# A nanobody against a Mesorhizobium transcriptional regulator

Our starting design is a nanobody, modelled with its framework, CDR2 and CDR3 lying across a largely helical transcriptional regulator from an unclassified Mesorhizobium.

The target: MNFTSQIKPGVQNFMSDPDGKSGLELAVEAIGQAKKLAEMLDITPQAVSQWKQIPHDRVIAVERLTGIHRGRLRPDLYPPELPSVDLVRASA

The starting nanobody: QVQLQESGGGLVQPGGSLRLSCAASGSLVKDYLVGWYRQPPGKQREWVATILVFGIILYADSVKGRFAISRDNAKNTVYLQMNDLKPEDTAVYYCNARRGYESSWGQGTQVTVSS

The two are predicted to dock like this:
Amino acid sequence: MNFTSQIKPGVQNFMSDPDGKSGLELAVEAIGQAKKLAEMLDITPQAVSQWKQIPHDRVIAVERLTGIHRGRLRPDLYPPELPSVDLVRASA
Amino acid sequence: QVQLQESGGGLVQPGGSLRLSCAASGSLVKDYLVGWYRQPPGKQREWVATILVFGIILYADSVKGRFAISRDNAKNTVYLQMNDLKPEDTAVYYCNARRGYESSWGQGTQVTVSS
Repeated sequence: MNFTSQIKPGVQNFMSDPDGKSGLELAVEAIGQAKKLAEMLDITPQAVSQWKQIPHDRVIAVERLTGIHRGRLRPDLYPPELPSVDLVRASA
Repeated sequence: QVQLQESGGGLVQPGGSLRLSCAASGSLVKDYLVGWYRQPPGKQREWVATILVFGIILYADSVKGRFAISRDNAKNTVYLQMNDLKPEDTAVYYCNARRGYESSWGQGTQVTVSS
């Protein structure tokens, strides 16, 4: 099985995860384990295990804990804005 | 964006110690959530330890008490001190730094624990 995190990404994608991971999966990976995420949020591991996605009222707390932008955690709730500068991607 | 380079891996006998380094450039590591992960031969990547931006540290149960993550902001580097190493610690070790939409990985460093 190929470990996709071994591929060095060039420019980070603001709108999607190259590995296809949800915001919840990224948060769990960043913290390490779902039960550790639950502990940091002061909720039961069973509650986190039932999540299909980070609940709307938890998104800001998870952003604070992980540093992952709320728009990546729940893009349906925090849609990305169009880029206003082109120099980040344009290296001609 | 931050670039990461791991170092410090090698061959060590059981019970030995190694210190891994995750050297950051391009940005200050203090602004990132930094984690260590490892991929044992033939297995999927597994989490080892995380240091949060605010300094809270989390460990996987399998390494707690043997491994210590730390951050040296002056050297822009995160370390993983690995003590009492066991054959099951054999893996390629990777660091990851996350901030906002950014997620950056190093290329990895091999740790082999063998007689």

Numbering runs sequentially along each chain, without an antibody scheme. Every structure and outcome here comes from computer prediction, not from an experiment.

In the framework, the binder's Y37 hydrogen-bonds to the backbone of target E29, and R45 forms a salt bridge with that glutamate. Binder W47 rests on target I31, G32, Q33 and K36, while binder D61 pairs with target K35. CDR2 meets the target's A30, I31 and M40, and CDR3 runs along its loop from G67 to H69.

Each round alters the best design so far, and substitutions always refer to the binder.

## CDR3 and its surroundings

Round 1 makes R98Y and S103T in CDR3, and the variant's predicted affinity rises above the starting design's. R98 packs against target E29, A30 and I68 and forms a salt bridge with E29. Tyrosine keeps that packing, trades the salt bridge for a hydrogen bond and reaches target L26. Position 103 loses a faint touch on target Q12. An aromatic ring plausibly suits this partly hydrophobic patch, but we cannot divide the credit. Both substitutions carry forward.

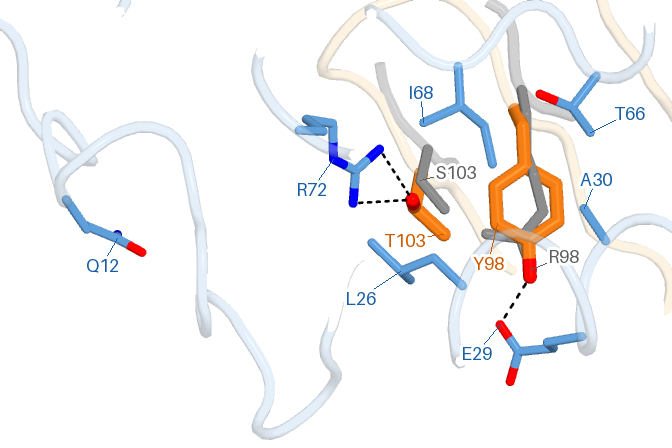
R98Y and S103T near target L26, E29, A30 and I68, with old side chains gray, new ones orange and target residues blue. In every panel, a dashed line is a polar contact in that particular model; the text goes by what most predictions agree on, which may be fewer bonds.

Round 2 brings R99N and T103W, also in CDR3: a large predicted regression. Beforehand, R99 only grazes target G67 and T103 has no stable contact. Afterwards, the model cannot place the binder reliably. Tryptophan may be too bulky, though either change could be responsible.

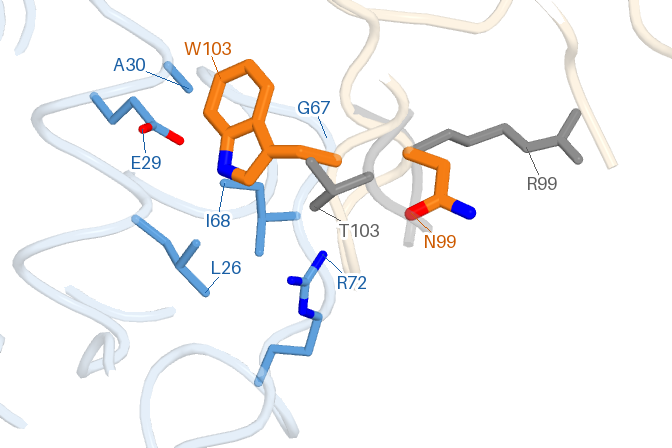
R99N and T103W overlaid on the earlier pose, near target E29, G67 and R72.

With L28S in CDR1, in round 3, the modelled association deteriorates sharply and no dependable pose remains. L28 has no lasting contact with the target, so the contacts offer no explanation. Perhaps the leucine supports the loop's own shape.

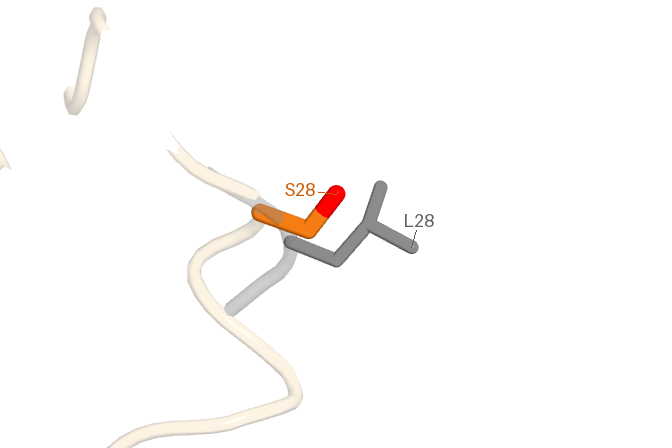
L28S, with no target residue close enough to draw.

## CDR2 and the middle of the interface

Round 4 combines T50F in CDR2 with N96E in CDR3, and predicted affinity sinks far below the best design so far. T50 hydrogen-bonds to the backbone of target A30, and N96 brushes target E29. Phenylalanine cannot make that bond, and glutamate would bring like charges together. Either could explain why the pose becomes uncertain.

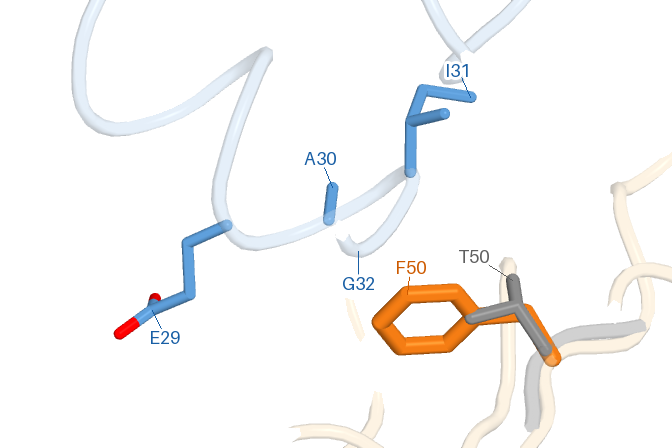
T50F overlaid on the earlier pose, near target E29, A30, I31 and G32.

Round 5 gives us I57T in CDR2: essentially no predicted change. Neither residue holds a contact with the target, which may be why a smaller, polar side chain is tolerated. We keep isoleucine.

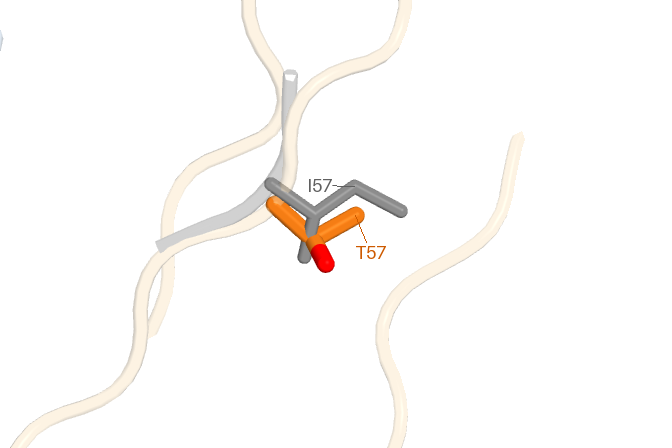
I57T, with no target residue within drawing range.

## Along CDR3

With T103D, in round 6, the computed association weakens greatly and the binder has no convincing placement. T103 makes no steady contact at this stage, but the target's acidic D19 and E29 lie nearby and could repel aspartate, despite the neighbouring R72. Together with round 2, this suggests a preference for small, neutral residues.

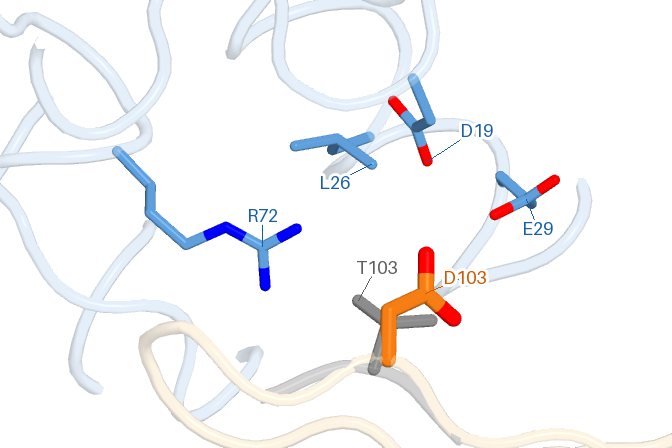
T103D overlaid on the earlier pose, near target D19, L26, E29 and R72.

In round 7, the G100L variant's predicted affinity falls steeply. G100 makes backbone-to-backbone hydrogen bonds with target G67 and H69, and with leucine there is no trustworthy pose. Such close pairing may need glycine's flexibility, or leave no room for a side chain.

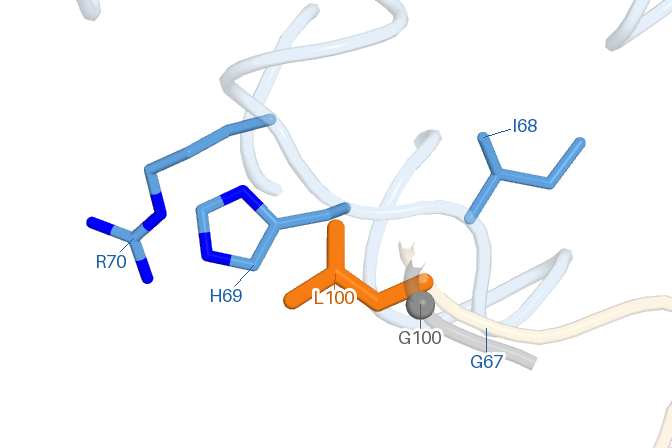
G100L overlaid on the earlier pose, beside target G67, I68 and H69.

Round 8 tries G100E: a major predicted setback. The pose that holds the backbone pairing with target G67 and H69 again becomes unreliable. Since a charged residue fares like a hydrophobic one, the likely trouble is having a side chain at all.

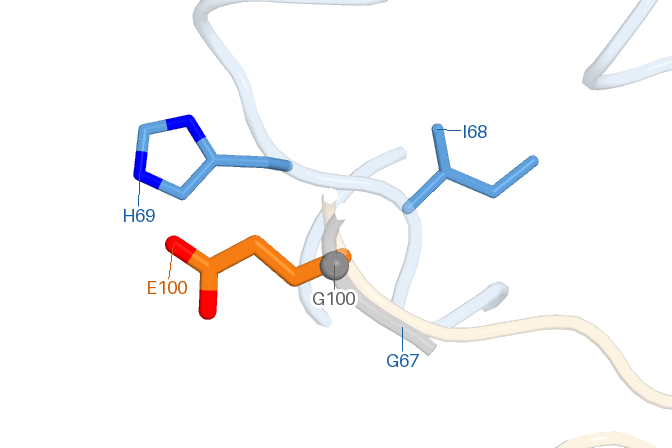
G100E overlaid on the earlier pose, beside target G67, I68 and H69.

## CDR1 and position 98

With K30R in CDR1, in round 9, the modelled association improves. Neither lysine nor arginine makes a persistent contact with the target, and the charge is unchanged, so the contacts do not explain the gain. R30 carries forward.

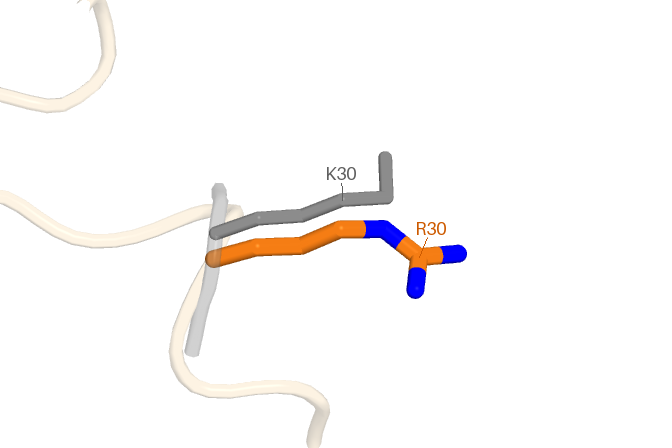
K30R, with no target residue near enough to show.

Round 10 pairs L33T in CDR1 with Y98Q, and predicted affinity drops below the best design so far. L33 packs on target A30 and T66, whereas threonine instead hydrogen-bonds to the T66 backbone. Glutamine at 98 keeps only the contact with target I68, losing L26, A30 and E29. The new hydrogen bond apparently cannot repay the packing lost across both positions.

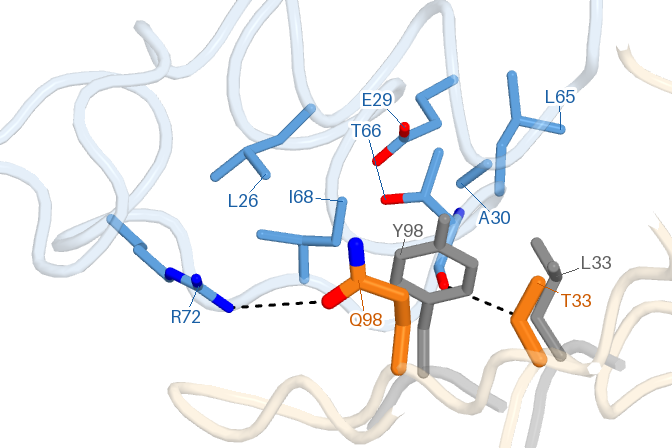
L33T and Y98Q near target L26, E29, A30, T66 and I68.

Round 11 brings Y59W in CDR2 and Y98E: a severe predicted regression, leaving the pose unresolved. Y59 only skims target K36, while Y98 packs broadly and hydrogen-bonds to target E29. Replacing that ring with a negative charge facing E29 is a plausible cause, although the tryptophan may contribute.

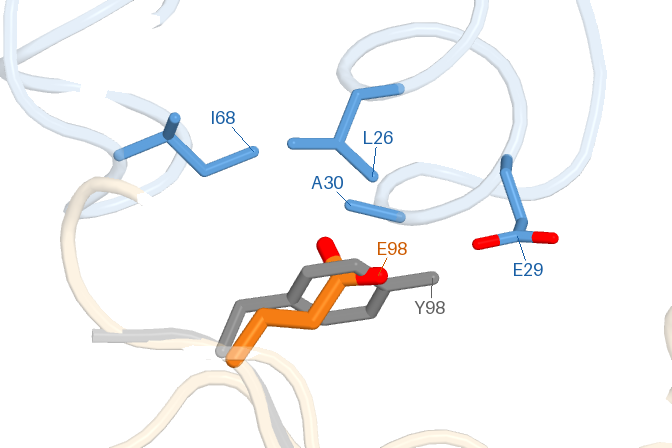
Y98E overlaid on the earlier pose, near target L26, E29, A30 and I68.

## CDR2 beside target A30 and L65

With T50W and F54D, in round 12, the computed association deteriorates badly and no reliable complex emerges. T50 had its bond to the backbone of target A30, and F54 lay against target L65. As in round 4, a large ring at 50 could crowd the target's helix, but neither round tests that alone.

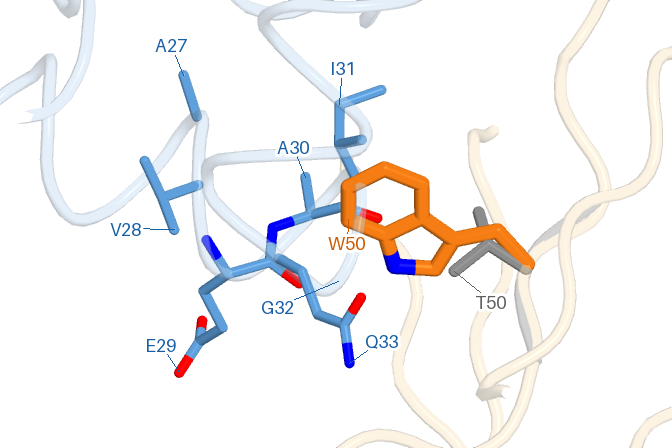
T50W overlaid on the earlier pose, near target A30, I31 and G32.

In round 13, the variant with L52F and F54L sinks far in predicted affinity, and its placement is uncertain. L52 lightly touches target M40 and L65, and F54 packs on L65. Both positions stay hydrophobic, so shape may be the issue, though we cannot say at which one.

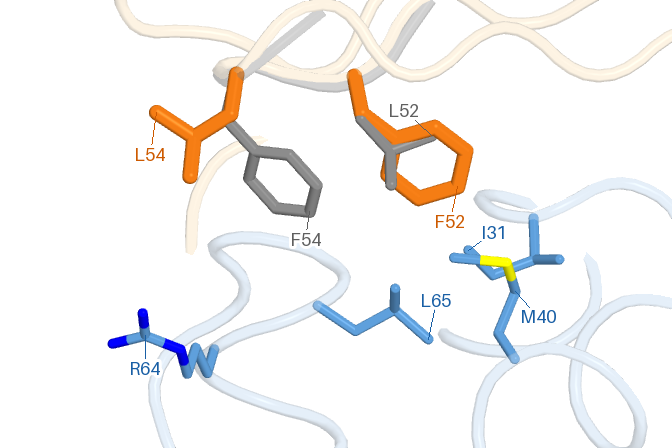
L52F and F54L overlaid on the earlier pose, near target M40 and L65.

Round 14 makes F54E alone: a predicted improvement. The packing on target L65 disappears, and glutamate gains no stable contact, so the contacts do not account for the result. Target R64 is nearby, but no salt bridge is seen. The ring at 54 appears dispensable, which turns suspicion in rounds 12 and 13 toward positions 50 and 52. E54 carries forward.

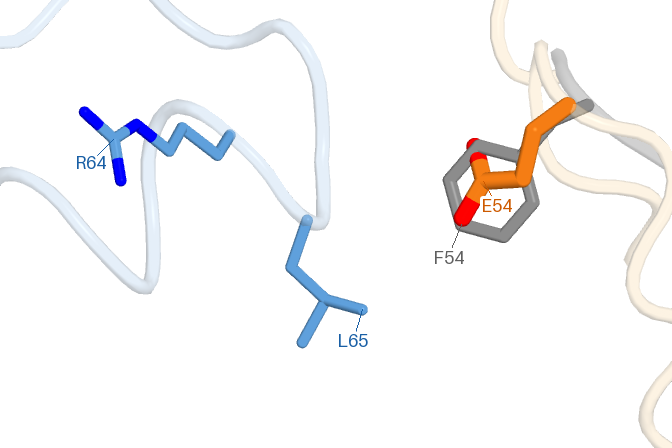
F54E near target R64 and L65.

## CDR3 at the target's H69 loop

With Y101S, in round 15, the modelled association weakens drastically. Y101 hydrogen-bonds to target H69 and packs on H69, G71 and R72, while the serine variant has no well-defined pose. Serine keeps a hydroxyl but presumably lacks the reach and surface of the ring.

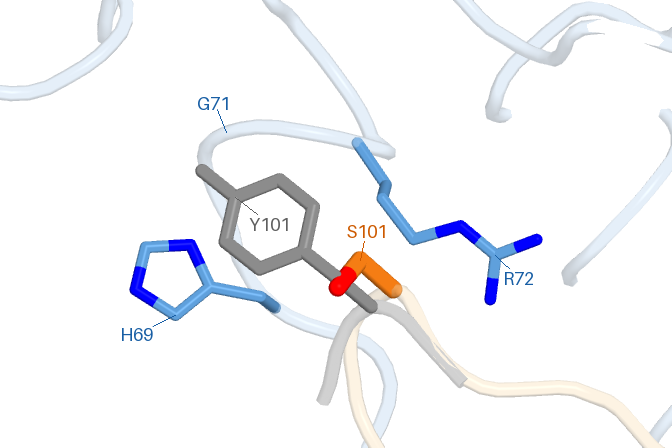
Y101S overlaid on the earlier pose, near target H69, G71 and R72.

In round 16, the Y101R variant's predicted affinity falls far below the best design so far, again without a credible pose. Arginine has length, but would put a positive charge beside target R72. Both replacements remove the aromatic ring, which suggests that its packing matters.

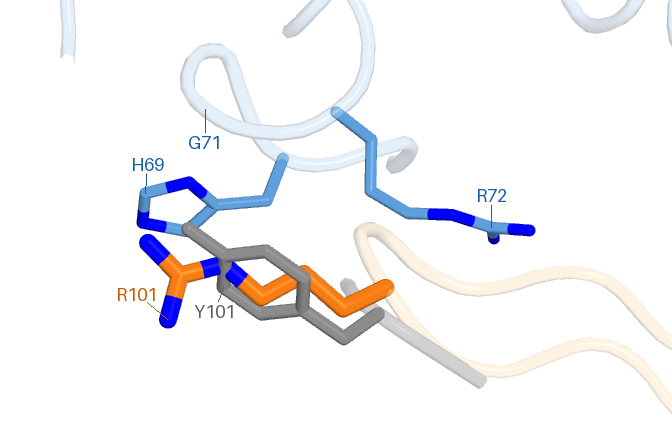
Y101R overlaid on the earlier pose, near target H69, G71 and R72.

Round 17 combines Y98K and G100K: a large predicted regression, with no secure placement. Lysine at 98 might pair with target E29, as the original arginine does, but it gives up the ring's packing on A30 and I68. Losing G100, with its backbone bonds, could be enough by itself.

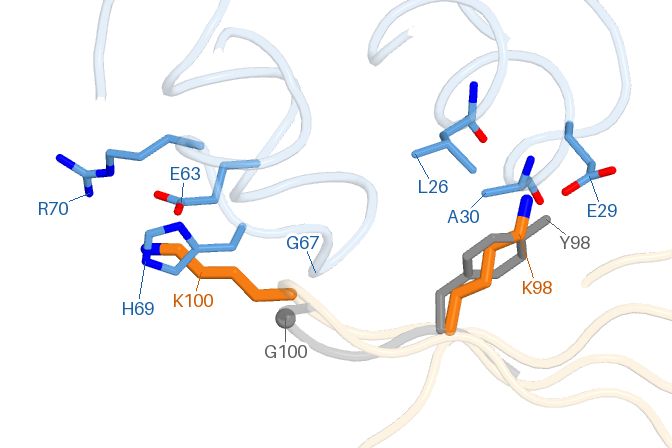
Y98K and G100K overlaid on the earlier pose, near target E29, G67 and H69.

With G100E, now on the design carrying R30 and E54 in round 18, the computed association deteriorates sharply again. The pose is undetermined, so those substitutions do not seem to relax the need for glycine opposite target G67 and H69.

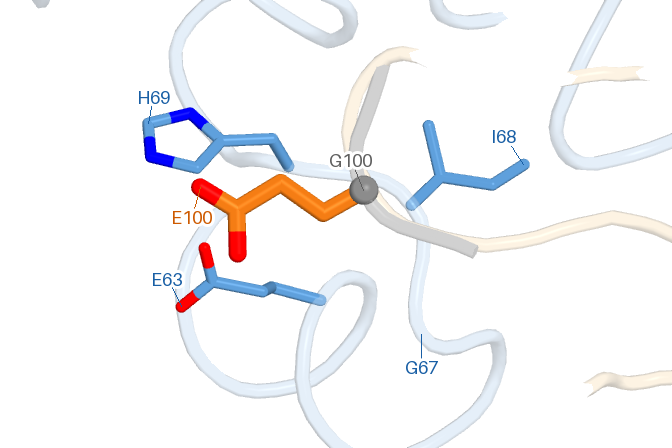
G100E overlaid on the earlier pose, near target E63, G67, I68 and H69.

## CDR2 beside target M40

In round 19, the I56A variant's predicted affinity stays about level. I56 packs on target M40 and alanine loses that contact, so it seems to contribute little. We keep isoleucine.

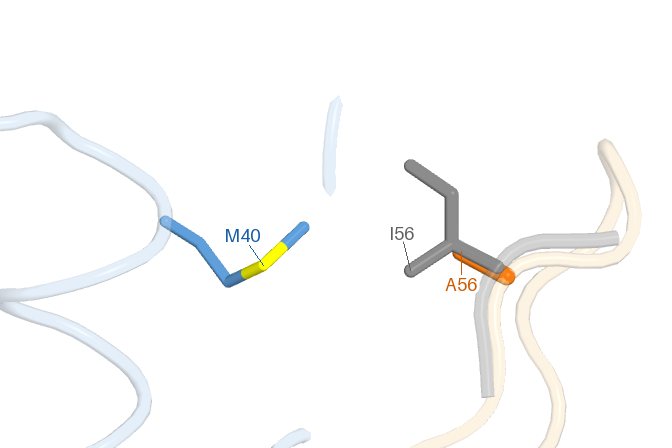
I56A beside target M40.

## What this target wants

The best design overall comes from round 14 and carries K30R, F54E, R98Y and S103T. Its interface is modelled with confidence, and its predicted binding is far better than the starting design's.

The final nanobody: QVQLQESGGGLVQPGGSLRLSCAASGSLVRDYLVGWYRQPPGKQREWVATILVEGIILYADSVKGRFAISRDNAKNTVYLQMNDLKPEDTAVYYCNAYRGYETSWGQGTQVTVSS

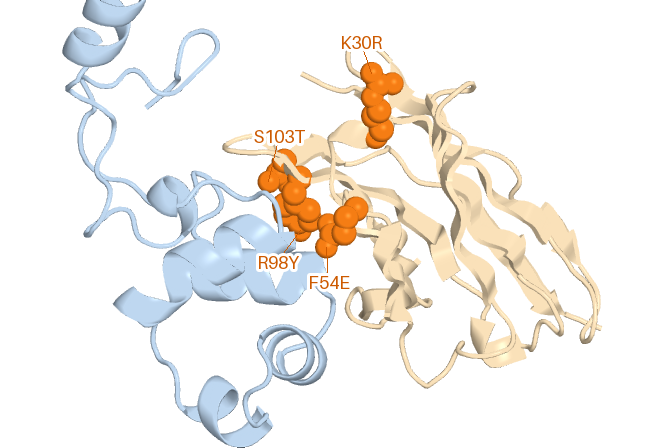
The final complex, with the target pale blue, the binder pale orange and side chains that differ from the start as orange spheres.

The predictions favor a CDR3 with glycine at 100, for backbone pairing with target G67 and H69, and tyrosine at 101, against H69, G71 and R72. They also support tyrosine at 98, over target E29, A30 and I68, though it is never tested alone. Position 103 seems to suit a small, neutral residue, and in the final model its threonine hydrogen-bonds to target R72.

Around this core, the favored design keeps binder L33 for packing and the small, polar T50 for the backbone of target A30. Framework residues Y37, R45 and W105 engage target E29, W47 covers target I31 to Q33, and D61 pairs with target K35, although none of these is varied. R30 and E54 help in the predictions without steady contacts, while positions 56 and 57 tolerate the smaller residues tried.

The predictions argue against a side chain at 100, loss of the ring at 101, aspartate at 103 and serine at 28. More tentatively, they disfavor bulky rings at 50, 52 and 103, and acidic residues facing target E29.